# Substitutions in a nanobody against a Leptospira YbaB/EbfC protein

The target is a nucleoid-associated protein of the YbaB/EbfC family from an unclassified Leptospira.

Target sequence: MFNNAKEKFENLKKMKRMRSQVKNLEKELLLVDFNGESKGGQVTCTMDGKFNIKKLDISETLISSKDKKNIEKYVAEAVSKALTAAQKGSADKIQEMGGLQNLGF

Starting nanobody, numbered sequentially along the chain: QVQLVETGGGLVQTGGSLRLSCKASGRSLFLYVFGWFRQAPGKERDFVAKIFWLVPTVTYADSVKGRFTISRDNASNMVYLLMNNLKPEDTAVYYCAAADIFRGGGTNPEFYPYWGQGTQVTVSS

Structure prediction before any mutation:
Amino acid sequence: MFNNAKEKFENLKKMKRMRSQVKNLEKELLLVDFNGESKGGQVTCTMDGKFNIKKLDISETLISSKDKKNIEKYVAEAVSKALTAAQKGSADKIQEMGGLQNLGF
Amino acid sequence: QVQLVETGGGLVQTGGSLRLSCKASGRSLFLYVFGWFRQAPGKERDFVAKIFWLVPTVTYADSVKGRFTISRDNASNMVYLLMNNLKPEDTAVYYCAAADIFRGGGTNPEFYPYWGQGTQVTVSS
């Protein structure tokens, strides 16, 4: 009886710690920035660690060209590079925490 | 916000193989865990396998370990369950499920908010 109460208390502590770690991971991922640019830097994209686009900038030169195909190409390139960086950065952060097992998963 | 559609079920003989597919649709699935669950008649939903998308760590139920393989494909947003050496006790409706790792997941079906409609797998003697 006394040992069962102690085990339940330790399990509750473990659950609360894992929930706190998950909340901290989410906060950290929202606060980091990952950048990508098209060749020549005419389009830049910034993503956070949860893959939200925080900024997409297209140069005035590219916009003024009215070249739809190149605008689409450079936007896709910048977003793709930002996405690749965010994938690696978020994966590295999760691995630093010992993977999903340590997050109560 | 995540929709899941399973395909690939059917009738197969003992010792046979099937590959189940789960098409996932939604915007960003990178921080989602995907699970396969199964429900035999009169039974509760049981865990089969799960995969985390971004870092493709996999976990299997003991009853399917070595026979089933879970995988995913980034290009098609597909999750697969390759089932080899099927046995009559594998007969069930198989469900694909998904959860955001910040809000759910694991091996307990209660922690998955998104589910497909299921696909029947029947293994005959």

All structures and binding changes described here are computational predictions, not observations.

## CDR1 and the neighbouring loops

In trial 1, incorporating L31D+I101G+R103Q is predicted to reduce affinity sharply. In the starting design, binder L31 rests against target K50 and F51, binder I101 grazes target V22 and I94, and binder R103 forms a salt bridge with target E26. The variant has no reliable placement, perhaps because it gives up two hydrophobic side chains and a charge pair at once. The starting design remains the incumbent, the best so far.

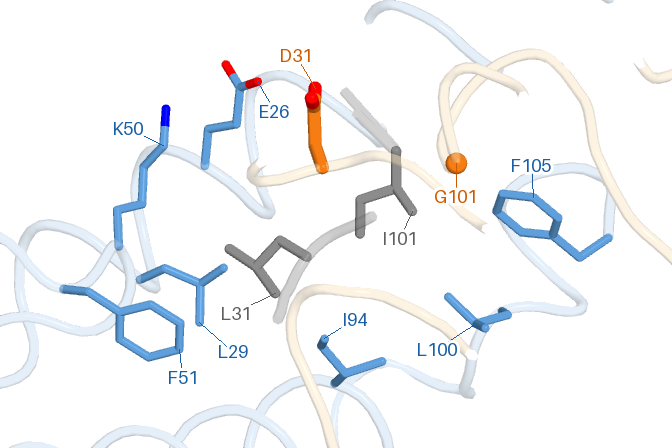
L31D and I101G near target K50, F51 and I94, with old side chains gray, new ones orange and target residues blue. Dashes in these pictures mark polar contacts in a single prediction; the text goes by what most predictions agree on, which may be fewer bonds.

Evaluating F30L+F102L in trial 2 suggests much poorer predicted binding. Binder F30 lies against target F51, L83 and Q87, while binder F102 covers target V22, L25, E26 and K50. Leucine stays hydrophobic but lacks the broad, flat ring that one or both sites may need. No dependable complex emerges.

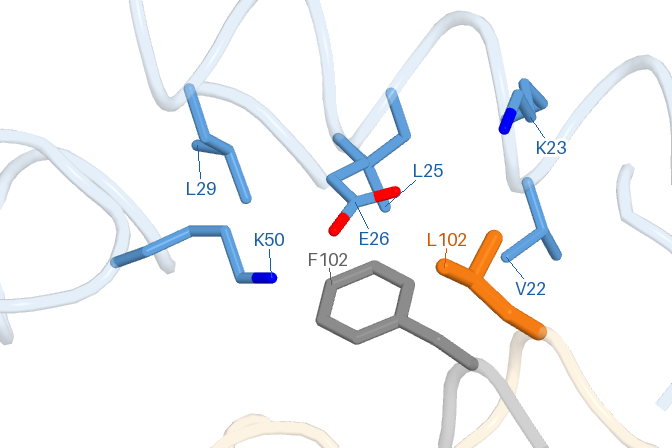
F102L among target V22, L25, E26 and K50.

Per the model, F30H+F52W in trial 3 probably impairs recognition severely. Histidine brings polarity to the largely nonpolar patch around target F51 and L83, and tryptophan enlarges binder F52, which sits on target I94 and L100. Either could be responsible, as the variant's position is too uncertain to show new contacts.

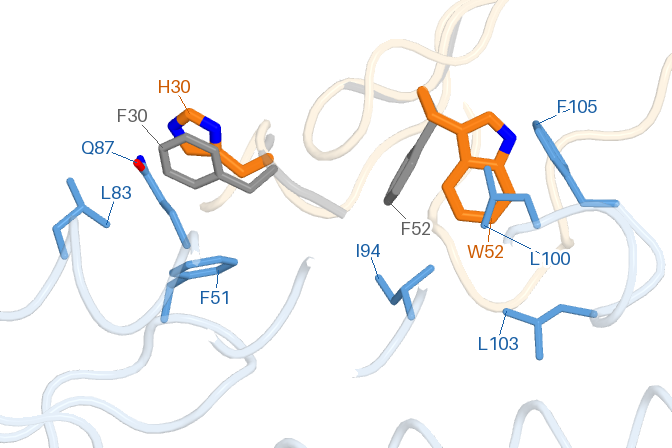
F30H and F52W laid onto the earlier pose, near target F51, L83, I94 and L100.

Should the binder carry F30L+L31N, as in trial 4, its affinity is expected to fall steeply. Both original residues touch target F51, so shrinking one and making the other polar plausibly strips that ring of its hydrophobic cover. The model cannot settle on a binding mode, and the incumbent stands.

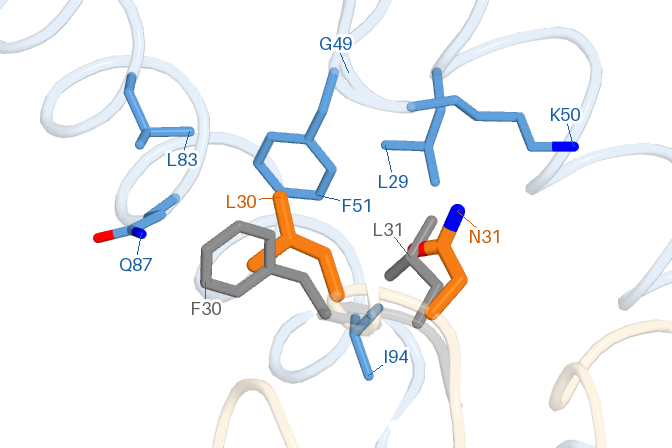
L31N and F30L superimposed on the earlier pose, beside target K50, F51 and L83.

## CDR3 and its flanks

In trial 5, V33I+R103D improves predicted binding. Binder V33 has no stable partner, whereas isoleucine, one carbon larger, reaches target F105. At binder position 103, the salt bridge to target E26 gives way to a faint contact with target R19, so that bridge is evidently dispensable here. The gain may come from the added packing, from an acidic group near the arginine, or from both. The two substitutions pass into the new incumbent.

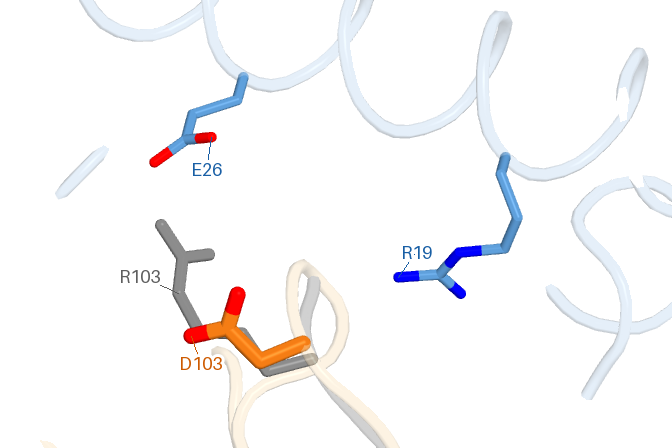
R103D with target R19 and E26.

In essence, I33T+I101P+F102L in trial 6 pushes predicted binding far downward. In the incumbent, binder I33 and I101 both lean on target F105, and binder F102 supplements its packing with a backbone hydrogen bond to target R19. Threonine adds polarity, proline constrains the backbone and leucine removes the ring. Any of these might explain why no credible complex forms.

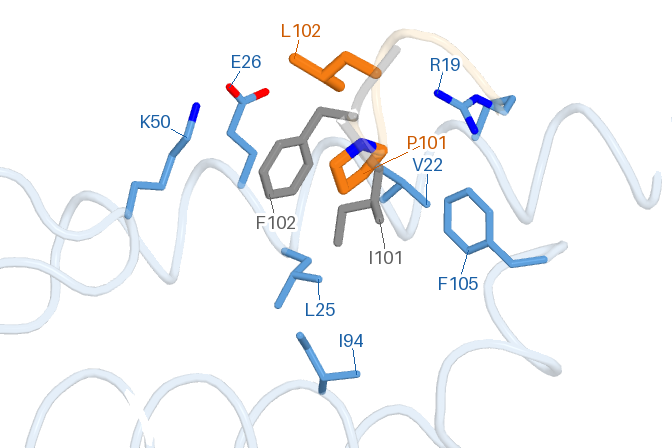
F102L and I101P placed on the earlier pose, near target R19, V22, E26 and F105.

Incorporating L54Y+G104D in trial 7 is expected to lower affinity greatly. Binder L54 fits against target Q87, S90 and A91, a helical surface that may be too close for tyrosine. Binder G104 only brushes target R19 and F105, and aspartate there puts a second negative charge beside binder D103. The variant's placement is unresolved, leaving both explanations tentative.

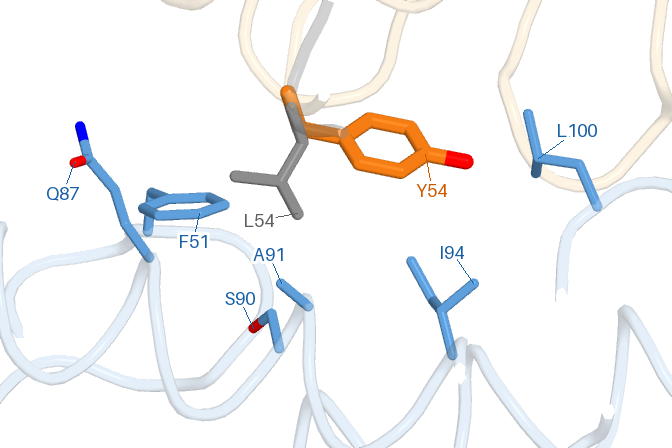
L54Y laid onto the earlier pose, against target Q87, S90 and A91.

Assessing R27H+D103E in trial 8 suggests essentially unchanged predicted binding. Binder R27, in CDR1, makes only marginal contact with target N52, as binder D103 does with target R19. Neither replacement keeps a stable contact, which implies that these light touches contribute little. The incumbent is retained.

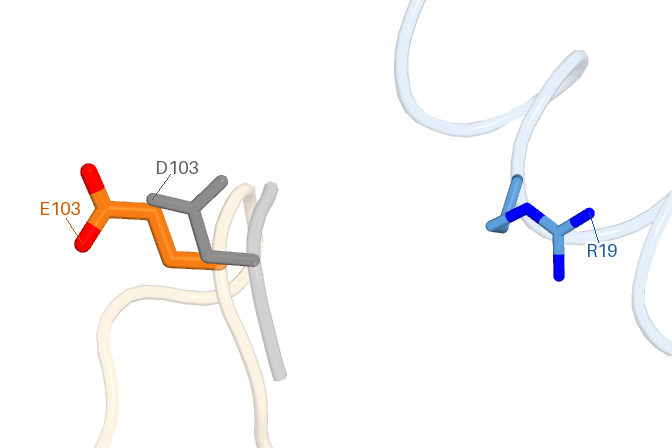
D103E beside target R19.

According to the model, I101Q+G106S in trial 9 probably damages recognition badly. Binder I101 packs against target F105, which binder G106 just reaches. A polar amide may suit that aromatic ring poorly, and serine may restrict a loop that relies on glycine's flexibility. No trustworthy structure is available to distinguish the two.

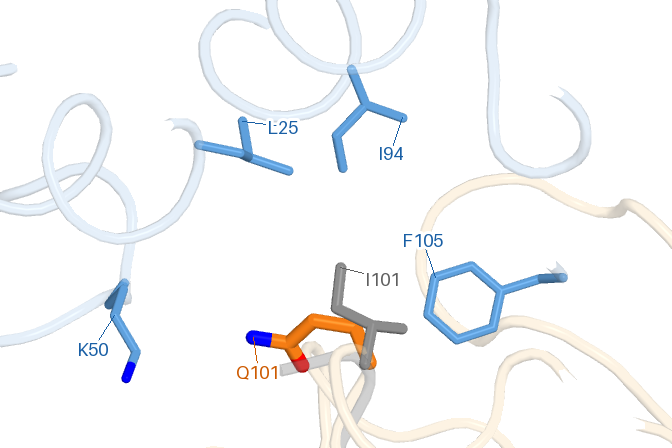
I101Q superimposed on the earlier pose, near target I94 and F105.

Should the binder carry L31D+L54I, as in trial 10, its computed affinity drops steeply. Aspartate might pair with target K50, but it cannot replace the nonpolar cover that binder L31 gives both that lysine and target F51. Isoleucine moves the branch point of binder L54 toward the backbone, possibly spoiling its fit against target Q87, S90 and A91. The variant finds no definite orientation.

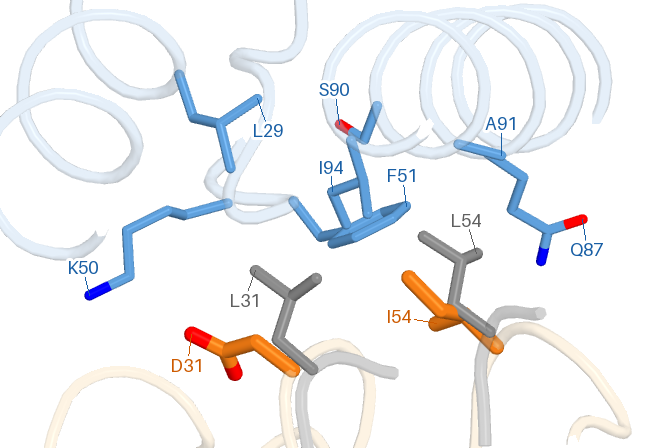
L54I and L31D placed on the earlier pose, with target K50, F51, Q87 and A91.

In trial 11, F102I+G104Q greatly weakens predicted binding, and the complex becomes uncertain. Isoleucine presumably cannot span target V22, L25, E26 and K50 as binder F102 does, consistent with the earlier leucine variants. Glutamine also adds a long polar side chain where binder G104 skims target R19 and F105, so the ring's loss may not be the only cause.

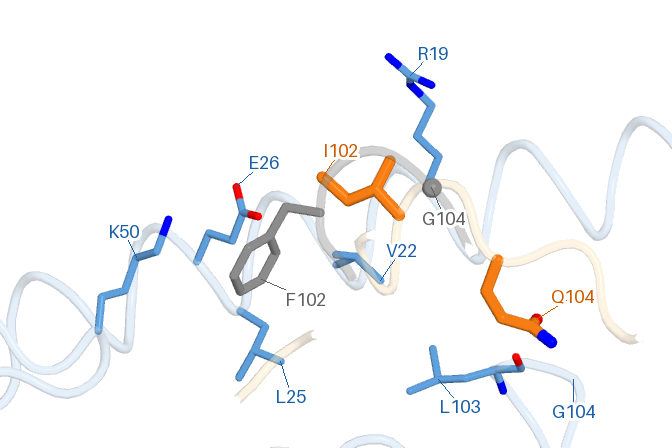
F102I and G104Q near target R19, V22, L25 and E26.

## The contacts around target Q87 and A91

Overall, I33L+L54I in trial 12 drives predicted binding well downward. Binder L33 still meets target F105, but binder I54 keeps only target A91, losing Q87 and S90. Binder F30 also leaves target L83, while binder V55 picks up target Q95. Because position 33 retains its partner, the altered branching at 54 is the likelier cause, although it is not tested alone.

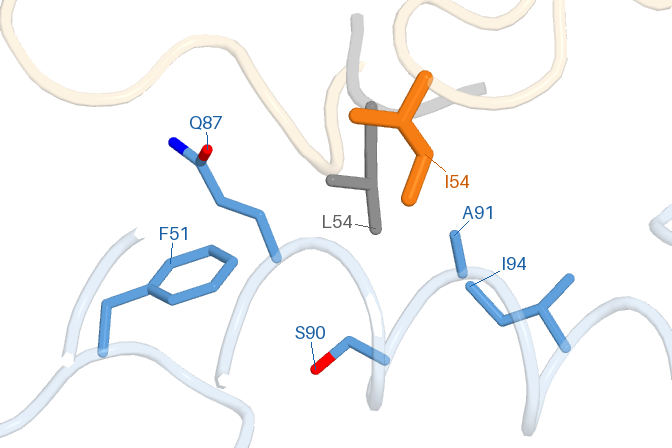
L54I with target Q87, S90 and A91.

Incorporating F30W+V55Y+F102Y in trial 13 is predicted to cut affinity substantially. Each substitution enlarges a binder residue already in contact: F30 with target F51, L83 and Q87, V55 with target A91, and F102 with the surface around target V22 and E26. No convincing arrangement results, possibly through crowding, and keeping the aromatic character at 30 and 102 does not rescue the combination.

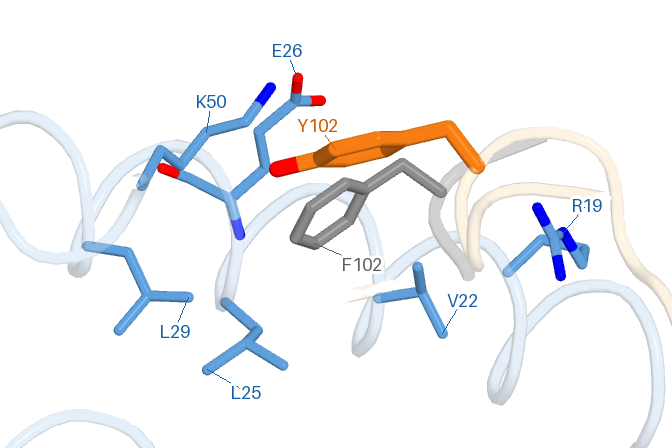
F102Y laid onto the earlier pose, among target V22, L25, E26 and K50.

Evaluating F30Y+L54V+I101L in trial 14 points to much poorer modelled binding. Binder Y30 holds target Q87 but loses F51 and L83, perhaps because its hydroxyl is ill suited to that nonpolar patch. The shorter binder V54 reaches only target A91, while binder L101 stays on target F105. Elsewhere, binder L31 releases target K50 and binder V55 releases target A91. New contacts, from binder T57 to target L100 and binder F102 to target L29, apparently do not compensate.

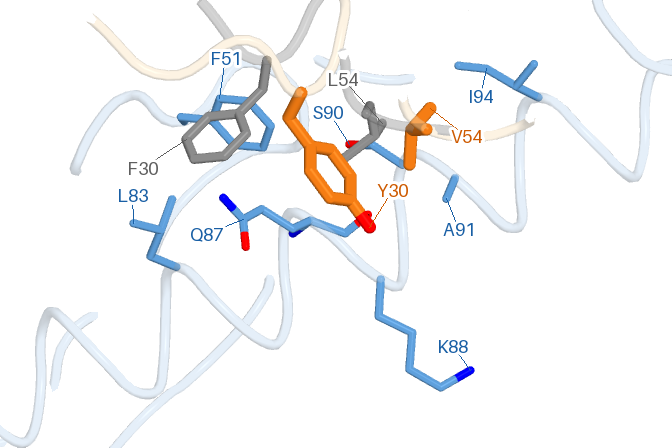
F30Y and L54V near target F51, L83, Q87 and A91.

## CDR2 and CDR3 together

Per the model, K50V+F102R in trial 15 probably impairs recognition heavily, leaving no well-defined complex. The binder's own K50 has only slight contact with target F105, which valine may be too short to keep. Arginine at binder position 102 could pair with target E26, but it would bring charge onto target V22 and L25 and close to target K50.

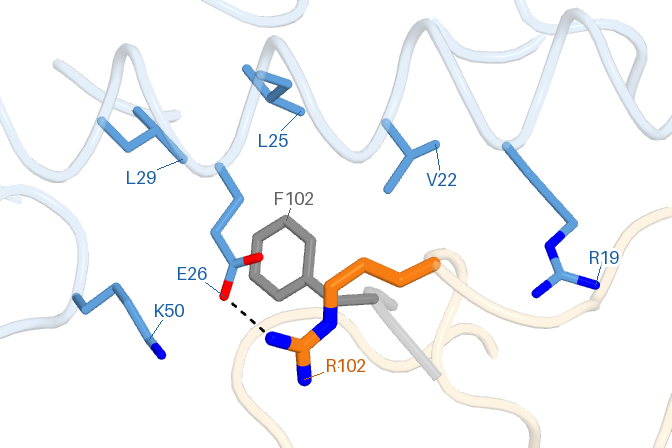
F102R among target V22, L25, E26 and K50.

Should the binder carry F52Y+G106K, as in trial 16, its affinity is expected to decline sharply. Tyrosine adds a hydroxyl where binder F52 meets the nonpolar target I94 and L100, and lysine places a long, charged chain where binder G106 grazes target F105. The model offers no firm placement. As with tryptophan earlier, extra bulk at 52 may be unwelcome, though both variants carry another substitution.

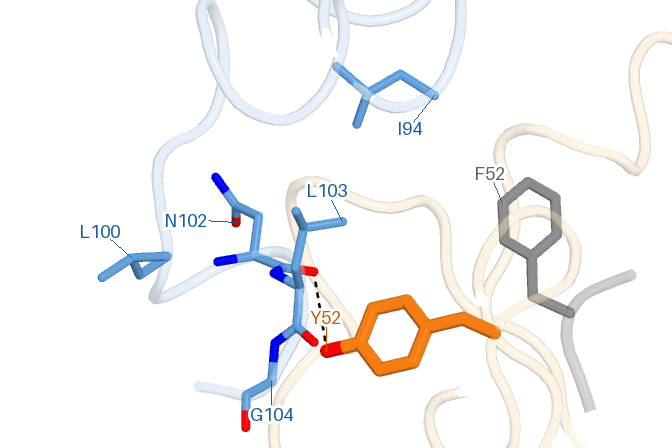
F52Y near target I94 and L100.

In trial 17, F52L+T107I strengthens predicted binding. Binder position 52 trades target I94 and L100 for target F105. Binder K50 now packs against that ring too and hydrogen-bonds to the backbone of target L103 and G104, while binder I101 loses target F105 and binder V55 loses target A91. The smaller leucine may let the target's C-terminal tail settle against CDR2. Neither threonine nor isoleucine at binder position 107 makes a lasting contact, so any contribution there is unexplained. Both substitutions join the incumbent.

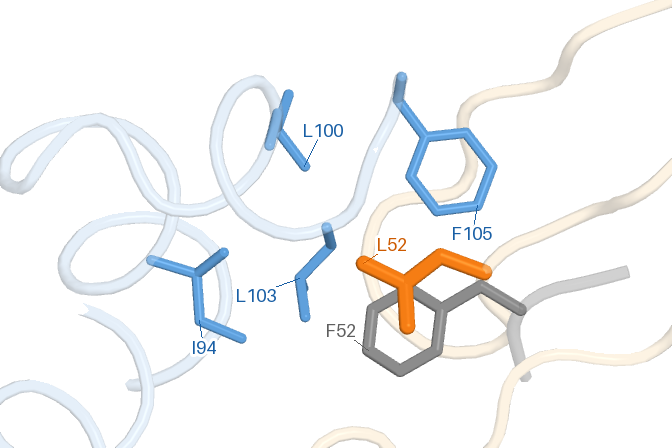
F52L with target I94, L100, L103 and F105.

On balance, G104V+G105P+F111D in trial 18 moves predicted binding upward. None of these binder positions has a stable contact beforehand. Binder V104 now packs against target R19 and V22, where a compact nonpolar group may fit better than the aspartate or glutamine tried earlier. Binder P105 lightly touches target L103 and may stiffen the loop, while binder D111 stays clear of the target. Binder I33 gains target L103, and binder V55 gains target A91 and Q95. In exchange, binder K50 loses its hydrogen bond to target G104, and binder F102 leaves target L25. All three substitutions are kept, their separate contributions unknown.

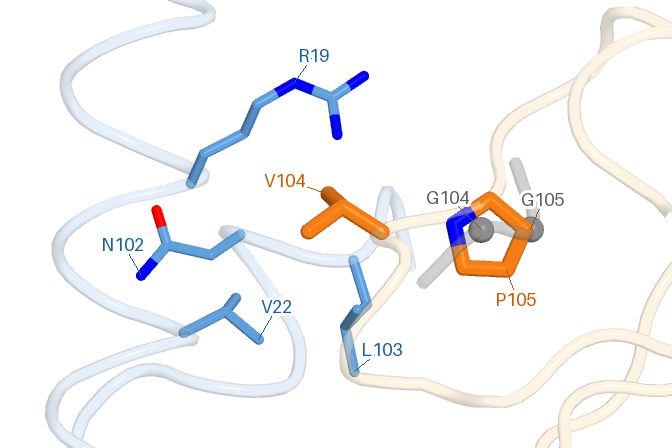
G104V and G105P near target R19, V22 and L103.

## What the target asks of a binder

The best design overall carries V33I+F52L+R103D+G104V+G105P+T107I+F111D. It is predicted to bind far better than the starting nanobody, with a confidently modelled interface.

Final sequence: QVQLVETGGGLVQTGGSLRLSCKASGRSLFLYIFGWFRQAPGKERDFVAKILWLVPTVTYADSVKGRFTISRDNASNMVYLLMNNLKPEDTAVYYCAAADIFDVPGINPEDYPYWGQGTQVTVSS

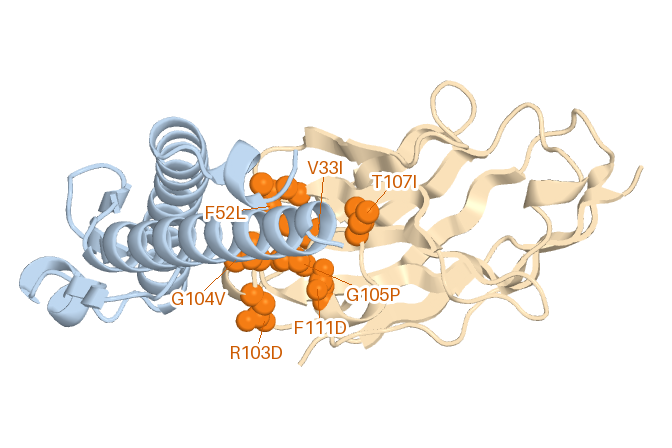
The whole final complex, with the target pale blue, the binder pale orange and side chains that differ from the start as orange spheres.

The predictions favor a mainly hydrophobic interface with closely matched shapes, although every trial combines substitutions and so the preferences at single positions are inferred. Around target F51, they favor phenylalanine at binder position 30 and leucine at 31 and 54, the last extending over target Q87, S90 and A91. Binder V55 continues this surface across target A91, Q95 and L100. On the target helix bearing R19, they favor phenylalanine at binder position 102, against target V22, E26 and L29 and the nearby K50, with a compact valine at binder position 104. Binder position 103 accepts either acidic residue, and in the final design it hydrogen-bonds to target R19 through the backbone.

The target's tail is best served by aliphatic side chains at binder positions 33, 52 and 101, which enclose target L103 and F105. Binder T57 adds packing against target L100 and F105, and binder K50 and T59 hydrogen-bond to the tail's backbone. The predictions argue against replacing binder F30 or F102, even with other aromatics, against larger rings at 52, and against changing the length or branching of binder L54. They also disfavor polar or charged side chains at binder positions 31, 33, 101 and 104, and the replacement of glycine at 106 by serine or lysine.